Sequence changes in a minibinder against a phycobilisome rod-core linker polypeptide

The target is the phycobilisome rod-core linker polypeptide of Candidatus Cyanaurora vandensis: MADRERYTVEVQGLVRPKVRQSCTTYNVDYEGLQALLKKVKSNGGRVTSINKLETERNPRVAPLVTSSPVELWPDATEDELQGVLRAVYRQVLGNAYIMDAERLNYAESQLRNGDFTVSDFVRTIAKSDLYKSRFFTPVSQTRFVELNFQHLLGRAPFDQAEISMHIQLYAAAGYDAEIDSYLDGAEYQEYFGANVAPYNRNFLTQRGQVNANFTRGLKLYPGFAGSDIPSASTRSALLPAL

The starting binder, and first parent, is: MSKEEIIEELMELMRYLYPNGSEDFFKAIYKMFEEEEEELLLVFLDYFRRMAEIYKEIKEERNN

Co-folded model of the target and the binder:
């Protein structure tokens, strides 16, 4: 049975309370494609492109999207909501299955009833005492900023200017402003929008979808044009150990 | 550019890059820029200009 066919599907228009716009790209096989198309239609969304994935031949092409993002849909069941919660807890707190005492029951209730978007939920976690105790109190300000980038934007900071800006923002305006800067930024909106759980946005040099961002990639991996790229172990140290 | 002109452009970039930012957020950002030395502000200006260009390119690719 030839079930290796993969498709990327761009979906827009999944409306929930407080959602201004949605645009999400899914990676599915053929059976998943048919199910996705039906679900999009029933939720009032629209498919804006479908692309069949070809066997990768050019090593300079960016890594293909190999899994679909986790998005809170207008018709989400309780099981689907729990999947969103696990994805958020995994990315932001480093553990998909947290202790019951660690759950943010009020924020989960607000997400369930539609008063919070996923981004509101993420913001609430990042401002919580749990997040502070794990990622703020025990670390340097530089490390705190690095963790925030990884947890909230799914990437390491590109350079020292990013880190310095956030350190100065914290000094001038406090903890909440530092957290809000990630959620309120155009980058978060572009990649996750209101209702996609944040995820690790792989920063490998084969990232073809963002080759238009070549300057960012070059600064992160100057090794092909220079010798300043950190070793693999150094790059691993930029990711949360959790 | 004068420091005031640098801060003016920075604030325009910040409003572009943080479209959902609250007024309290922008007040904090303005205070941060006002308190910093011109040399660091120029580093931020270069950085935010680059980020704005990247974001504009991403949006154009999606809308085309």
């Amino acid at each position: 049975m030839a079930d290796r066919e993969r498709y990327t599907v761009e979906v827009q228009g999944l409306v929930r309370p407080k959602v201004r716009q949605s645009c999400t790209t899914y990676n599915v096989d053929y059976e998943g494609l048919q199910a996705l198309l039906k679900k999009v239609k029933s939720n009032g969304g629209r498919v804006t492109s479908i692309n069949k994935l070809e066997t990768e031949r050019n090593p300079r092409v960016a890594p293909l999207v190999t899994s679909s993002p986790v998005e809170l849909w207008p018709d989400a069941t309780e099981d689907e909501l729990q999947g969103v919660l696990r994805a958020v807890y995994r990315q932001v707190l480093g553990n998909a299955y947290i202790m019951d005492a660690e759950r943010l029951n009020y924020a989960e209730s607000q997400l369930r009833n539609g008063d919070f978007t996923v981004s509101d939920f993420v913001r609430t976690i990042a401002k919580s005492d749990l997040y502070k105790s794990r990622f703020f109190t025990p670390v340097s300000q530089t490390r705190f900023v690095e963790l925030n980038f990884q947890h909230l934007l799914g990437r390491a900071p590109f350079d020292q200017a990013e880190i310095s800006m956030h350190i100065q923002l914290y000094a001038a305006a406090g903890y909440d402003a530092e957290i809000d800067s990630y959620l309120d930024g155009a980058e978060y909106q572009e990649y996750f929008g209101a209702n996609v759980a944040p995820y690790n946005r792989n920063f490998l040099t084969q990232r073809g979808q963002v080759n238009a961002n070549f300057t960012r990639g070059l600064k992160l991996y100057p090794g092909f044009a220079g010798s300043d790229i950190p070793s693999a172990s150094t790059r691993s140290a930029l990711l949360p150990a959790l | 550019m004068s420091k005031e002109e640098i801060i003016e452009e920075l604030m325009e970039l910040m409003r572009y890059l943080y479209p959902n930012g609250s007024e309290d957020f922008f007040k904090a950002i303005y205070k941060m820029f006002e308190e910093e030395e011109e040399e660091l502000l120029l580093v931020f200006l270069d950085y935010f200009r680059r980020m704005a260009e990247i974001y504009k390119e991403i949006k154009e690719e999606r809308n085309n």

All structures and binding outcomes described here are computational predictions, not experimental measurements.

The change p.Phe44Leu, in the binder's third helix, is predicted to disfavor binding. In the parent, Phe44 rests against target Ser164 and Met165, whereas the variant cannot be placed reliably on the target. Leucine is also hydrophobic but may cover this helical surface less fully than a ring. Phe44 stays.

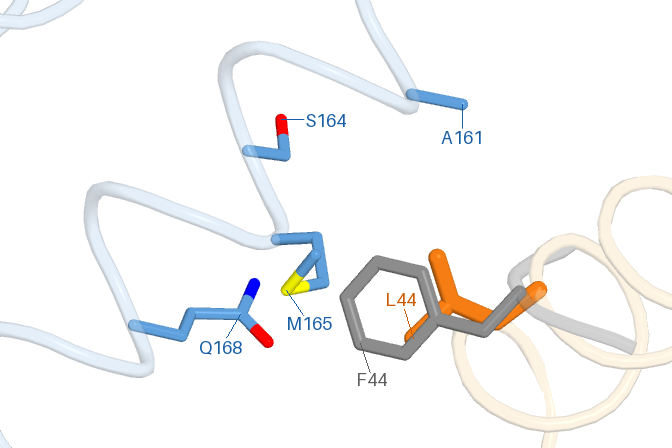
The change p.Phe44Leu near target Ser164, Met165 and Gln168, with the old side chain gray, the new one orange and target residues blue. Each close-up shows one of several predicted models, with close polar atoms joined by dashes; the description keeps to bonds found in a majority of the models.

It seems that p.Tyr18Leu and p.Phe48Tyr, placed together in the parent, are strongly unfavorable to predicted binding. Tyr18, in the loop after the binder's first helix, lies against target Ser181 and Gly185, while Phe48, in the third helix, meets target Met165. The variant has no dependable pose and is discarded. Either the lost loop ring or a hydroxyl added beside methionine could be responsible.

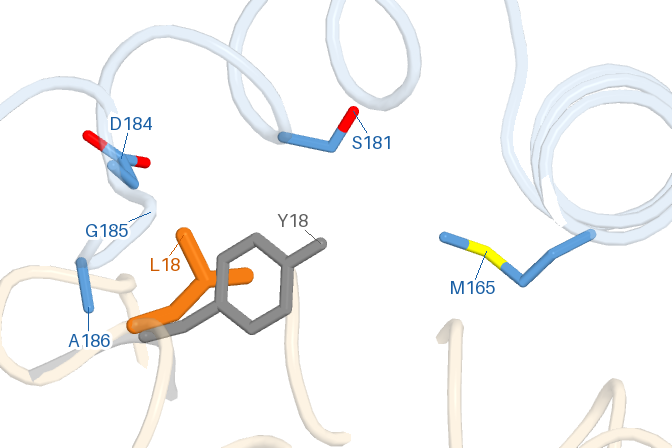
The change p.Tyr18Leu, laid onto the parent's pose, near target Ser181 and Gly185.

Predicted binding worsens with p.Tyr55Lys, in the third helix. Tyr55 only grazes target Ala186, yet the variant's placement becomes uncertain. So light a contact does not explain the result, and the parent stands.

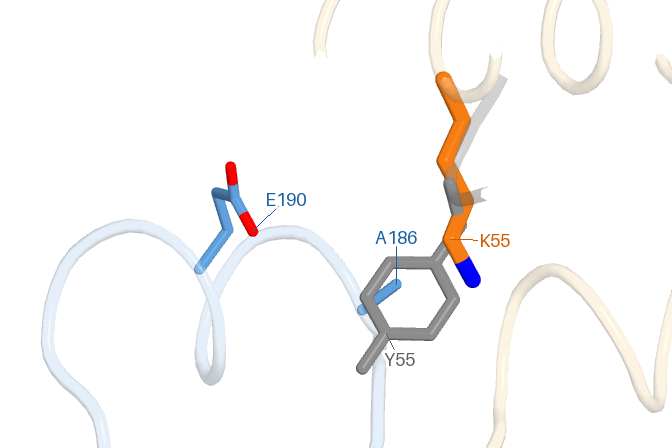
The change p.Tyr55Lys near target Ala186 and Glu190.

With p.Phe48Trp and p.Ile58Val, the modelled complex seems more loosely bound. The parent sets Phe48 against target Met165 and Ile58 against target Glu190, but no reliable arrangement emerges for the variant. Tryptophan may crowd the first site, or valine may fall short of the second. Neither is kept.

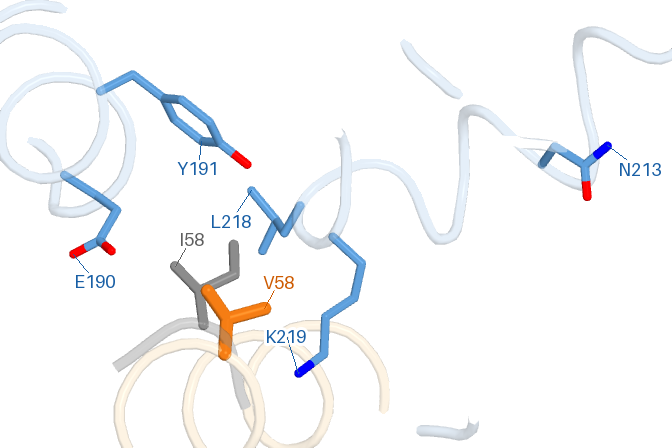
The change p.Ile58Val near target Glu190 and Tyr191.

Together, p.Asn20Gly and p.Gly21Ala in the binder's first loop are predicted to favor binding. The hydrogen bond from Asn20 to target Gln189 gives way to one between the backbones of Gly20 and target Asp184, which position 21 still only brushes. Binder Pro19 gains contact with target Gly185, and Tyr47 with target Asp159 and Ala161, although Met32 leaves target Leu169. Moving the flexible glycine may let the loop settle closer, but the changes are not tested separately. This variant becomes the parent.

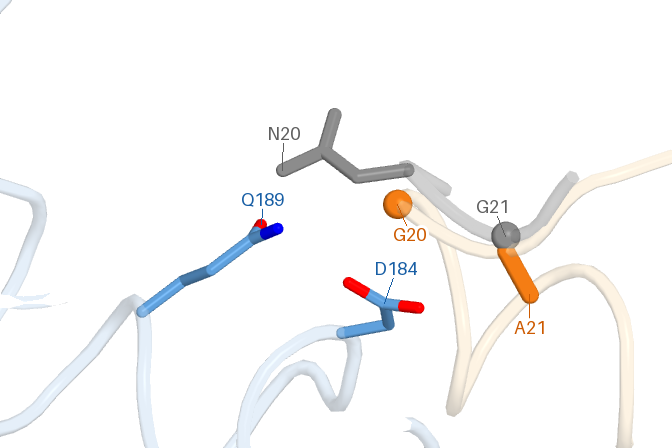
The changes p.Asn20Gly and p.Gly21Ala near target Asp184 and Gln189.

In this parent, p.Phe48Ala appears favorable to predicted binding. Alanine gives up the ring's contact with target Met165 and the pose shifts, with binder Met32 also leaving that methionine and Tyr47 leaving target Asp159. These losses do not explain the gain. Removing bulk may let the helices seat better, which would fit the poorer variants containing tyrosine or tryptophan here. Ala48 is carried forward.

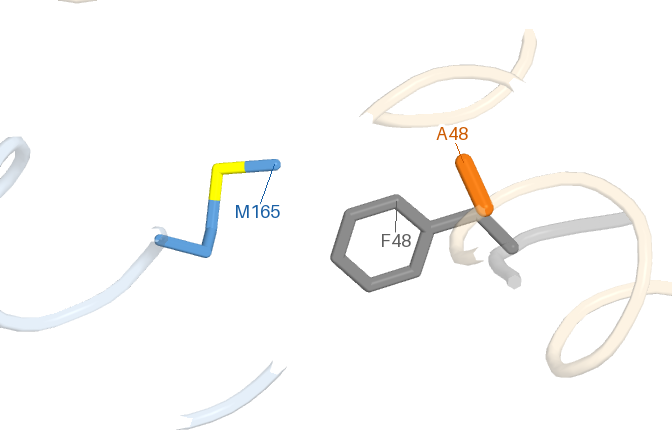
The change p.Phe48Ala near target Met165.

Computed binding worsens sharply with p.Tyr18Pro and p.Arg50Asn. In the parent, Tyr18 covers target Ser181 and Gly185, and Arg50, in the third helix, forms a salt bridge with target Asp159. Proline removes the aromatic ring and constrains the loop, while asparagine removes the charge, so either could account for the lack of a credible pose. Both are dropped.

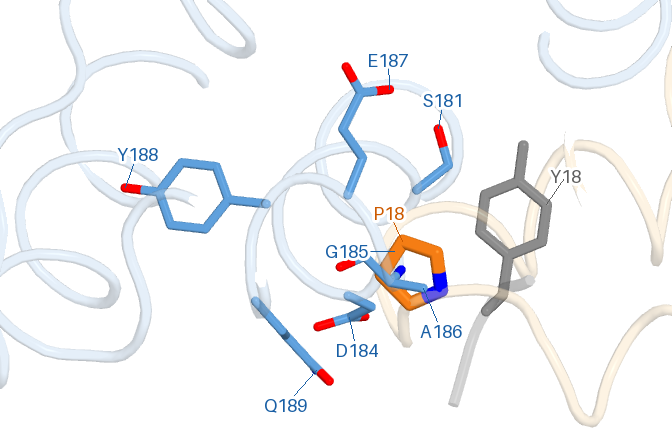
The change p.Tyr18Pro, laid onto the parent's pose, near target Ser181, Gly185 and Ala186.

With p.Val43Ile, the predicted complex seems about as tightly bound. Both side chains meet target Ala161 from the third helix, and the extra carbon finds no new partner. The parent keeps valine.

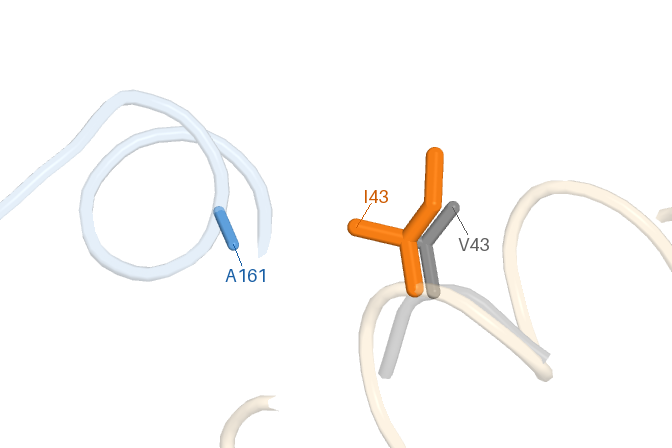
The change p.Val43Ile near target Ala161.

The change p.Tyr55Arg is expected to favor binding. In the current parent, Tyr55 lies against target Ala186 and Glu187 and hydrogen bonds to the latter. Arginine loses that bond but keeps both neighbors and, as the pose shifts, forms a salt bridge with target Glu190, replacing the one from binder Arg62. Its long chain and guanidinium group plausibly suit this acidic patch. Charge alone may not suffice, since lysine fares worse, albeit in an earlier parent. The Arg55 variant becomes the parent.

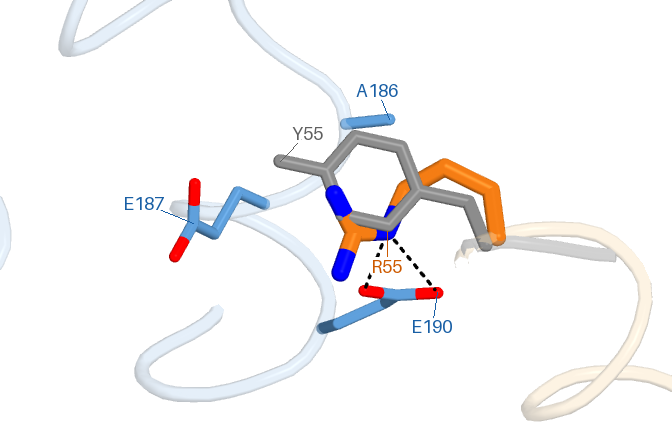
The change p.Tyr55Arg, with the old binder laid onto the new pose, near target Ala186, Glu187 and Glu190.

It seems that p.Tyr47Phe, in the parent's third helix, is unfavorable to modelled binding. The ring still meets target Ala161 and Glu162 and now reaches target Phe158 and Asp159, but the hydrogen bond to Glu162 disappears. The hydroxyl's pairing with the carboxylate appears to be worth more than the added packing, and Tyr47 is retained.

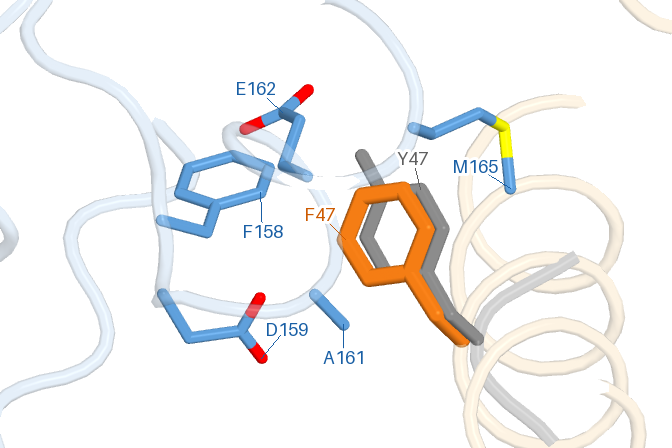
The change p.Tyr47Phe near target Phe158, Asp159, Ala161 and Glu162.

For p.Asp46Arg with p.Tyr47Val, the verdict is much weaker predicted binding. Binder position 46 has no lasting target contact before or after, while Val47 keeps target Ala161 but loses Glu162 entirely. The pose shifts, separating binder Pro19, Phe33 and Arg50 from target Gly185, Met165 and Asp159, respectively. Losing tyrosine probably contributes, given the preceding variant, though the charge reversal may also matter. The parent is unchanged.

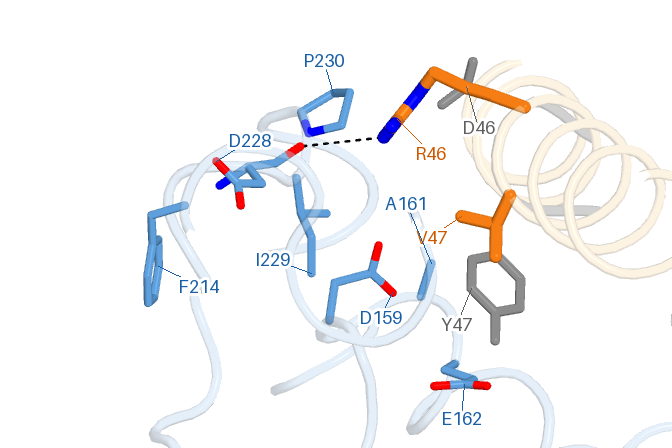
The changes p.Asp46Arg and p.Tyr47Val near target Asp159, Ala161 and Glu162.

With p.Phe25Leu and p.Met32Phe, both in the second helix, the computed complex seems far more loosely bound. In the parent, Phe25 sits on target Leu169 and Ser181, and Met32 on target Gln168 and Ala172. The variant finds no trustworthy placement and is set aside. Shrinking one side chain while enlarging and stiffening the other may spoil the fit against the target's helices.

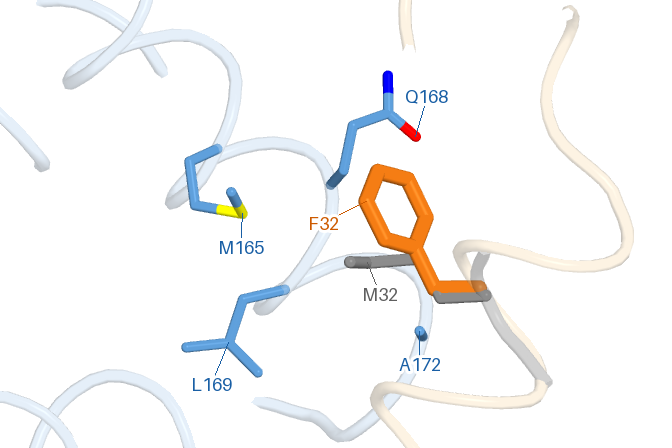
The change p.Met32Phe, laid onto the parent's pose, near target Gln168 and Ala172.

Combining p.Phe25Leu with p.Arg50Gln is predicted to disfavor binding strongly. In a shifted pose, Leu25 meets target Ala177 instead of Leu169 and Ser181. Neutral Gln50 loses the salt bridge to target Asp159 and merely skims target Arg216, and binder Ile58 leaves target Glu190. The costs of lost packing and lost charge cannot be separated, and neither change is adopted.

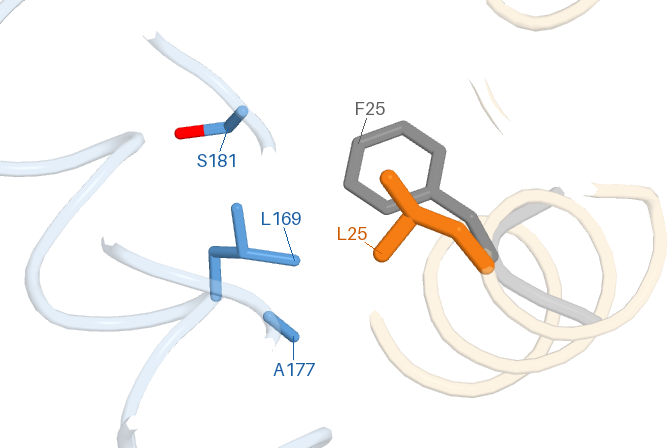
The change p.Phe25Leu near target Leu169, Ala177 and Ser181.

Placed in the parent, p.Leu40Ile appears unfavorable to predicted binding. Leu40, early in the third helix, reaches Leu239 in a target loop, whereas isoleucine makes no stable contact. Binder Met14 also loses target Met165, and Ile58 loses target Glu190. The side chains are isomers, so branching nearer the backbone is a likely cause. Leu40 stays.

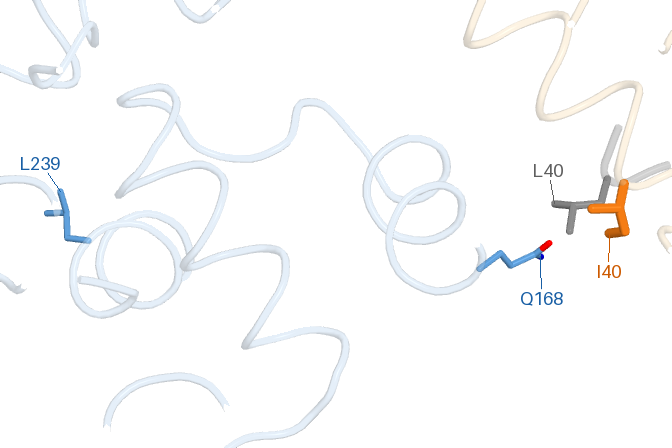
The change p.Leu40Ile near target Gln168 and Leu239.

Predicted binding holds roughly steady with p.Glu61Ala. The change removes a salt bridge to target Arg207 near the end of the third helix, and binder Ile58 again leaves target Glu190. Neither contact seems essential, perhaps because water competes for such charged partners. With no gain, the parent keeps Glu61.

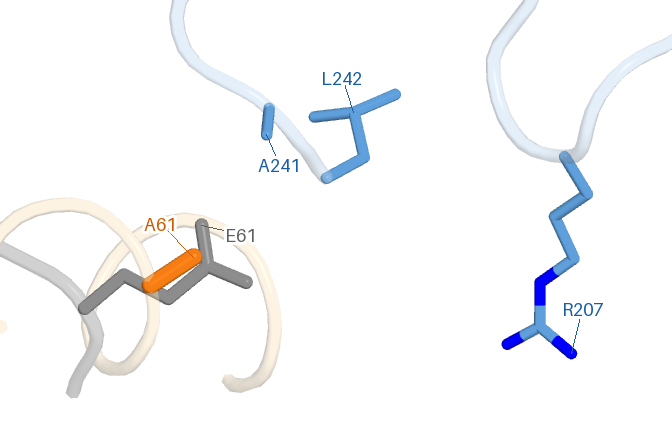
The change p.Glu61Ala near target Arg207.

With p.Met32Phe and p.Glu36Asp, the modelled complex seems much more loosely bound. Phe32 retains target Gln168 and Ala172, while the shorter Asp36, in the binder's second loop, loses only a glancing contact with Gln168. Farther away, binder Tyr18, Arg55 and Ile58 lose target Gly185, Ala186 and Glu190, respectively. A rigid ring at 32 may disturb the wider fit, consistent with both variants containing it, but it is never tested alone. Both changes are rejected.

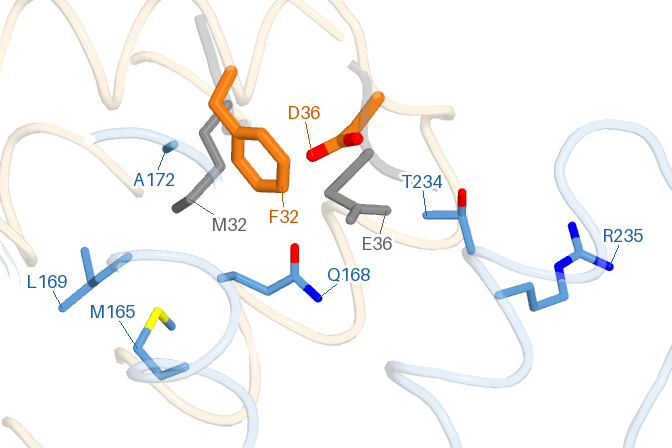
The changes p.Met32Phe and p.Glu36Asp near target Gln168 and Ala172.

The change p.Gly20Lys, in the binder's first loop, is predicted to disfavor binding. Lysine preserves the backbone hydrogen bond to target Asp184 and adds packing against target Asp184 and Gln189, so the contacts do not explain the decline. The loop may prefer a backbone shape that glycine adopts more easily than lysine or the original asparagine. Gly20 remains.

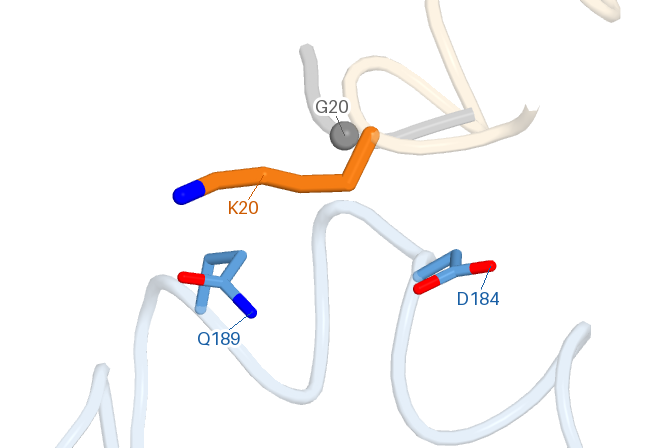
The change p.Gly20Lys near target Asp184 and Gln189.

The best design overall carries p.Asn20Gly, p.Gly21Ala, p.Phe48Ala and p.Tyr55Arg. Its interface is modelled with confidence, and it is predicted to bind far better than the starting binder. Its sequence is: MSKEEIIEELMELMRYLYPGASEDFFKAIYKMFEEEEEELLLVFLDYARRMAEIRKEIKEERNN

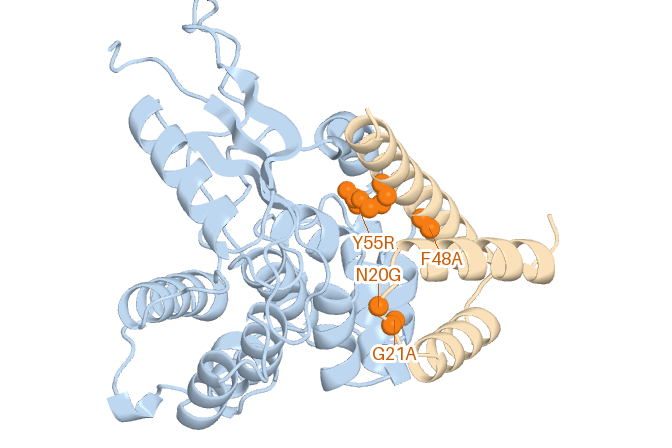
The whole final complex, with the target pale blue, the binder pale orange and the side chains that differ from the start as orange spheres.

The predictions favor a binder that covers the target helix around Met165, Gln168 and Leu169 with well-fitted hydrophobic side chains, here Met14, Phe25, Ile29, Met32, Phe33 and Phe44, with Leu40 reaching target Leu239 and a small alanine at 48. They also favor a loop lying along target Asp184 to Ala186, with packing from Tyr18 and Pro19 and backbone hydrogen bonds from Leu17 and a flexible Gly20. The target's acidic residues are best met by hydrogen bond donors and positive charges: binder Tyr47 for Glu162, Arg50 for Asp159 and Arg55 for Glu190.

In the binder, the same predictions argue against removing the hydroxyl at 47, and against leucine at 44, isoleucine at 40, an aromatic ring at 48 and lysine at 20 or, in the starting design, at 55. Replacing Tyr18, Phe25, Met32 or Arg50 also looks costly, although that evidence comes only from paired changes. Isoleucine at 43 and alanine at 61 are tolerated without a predicted gain.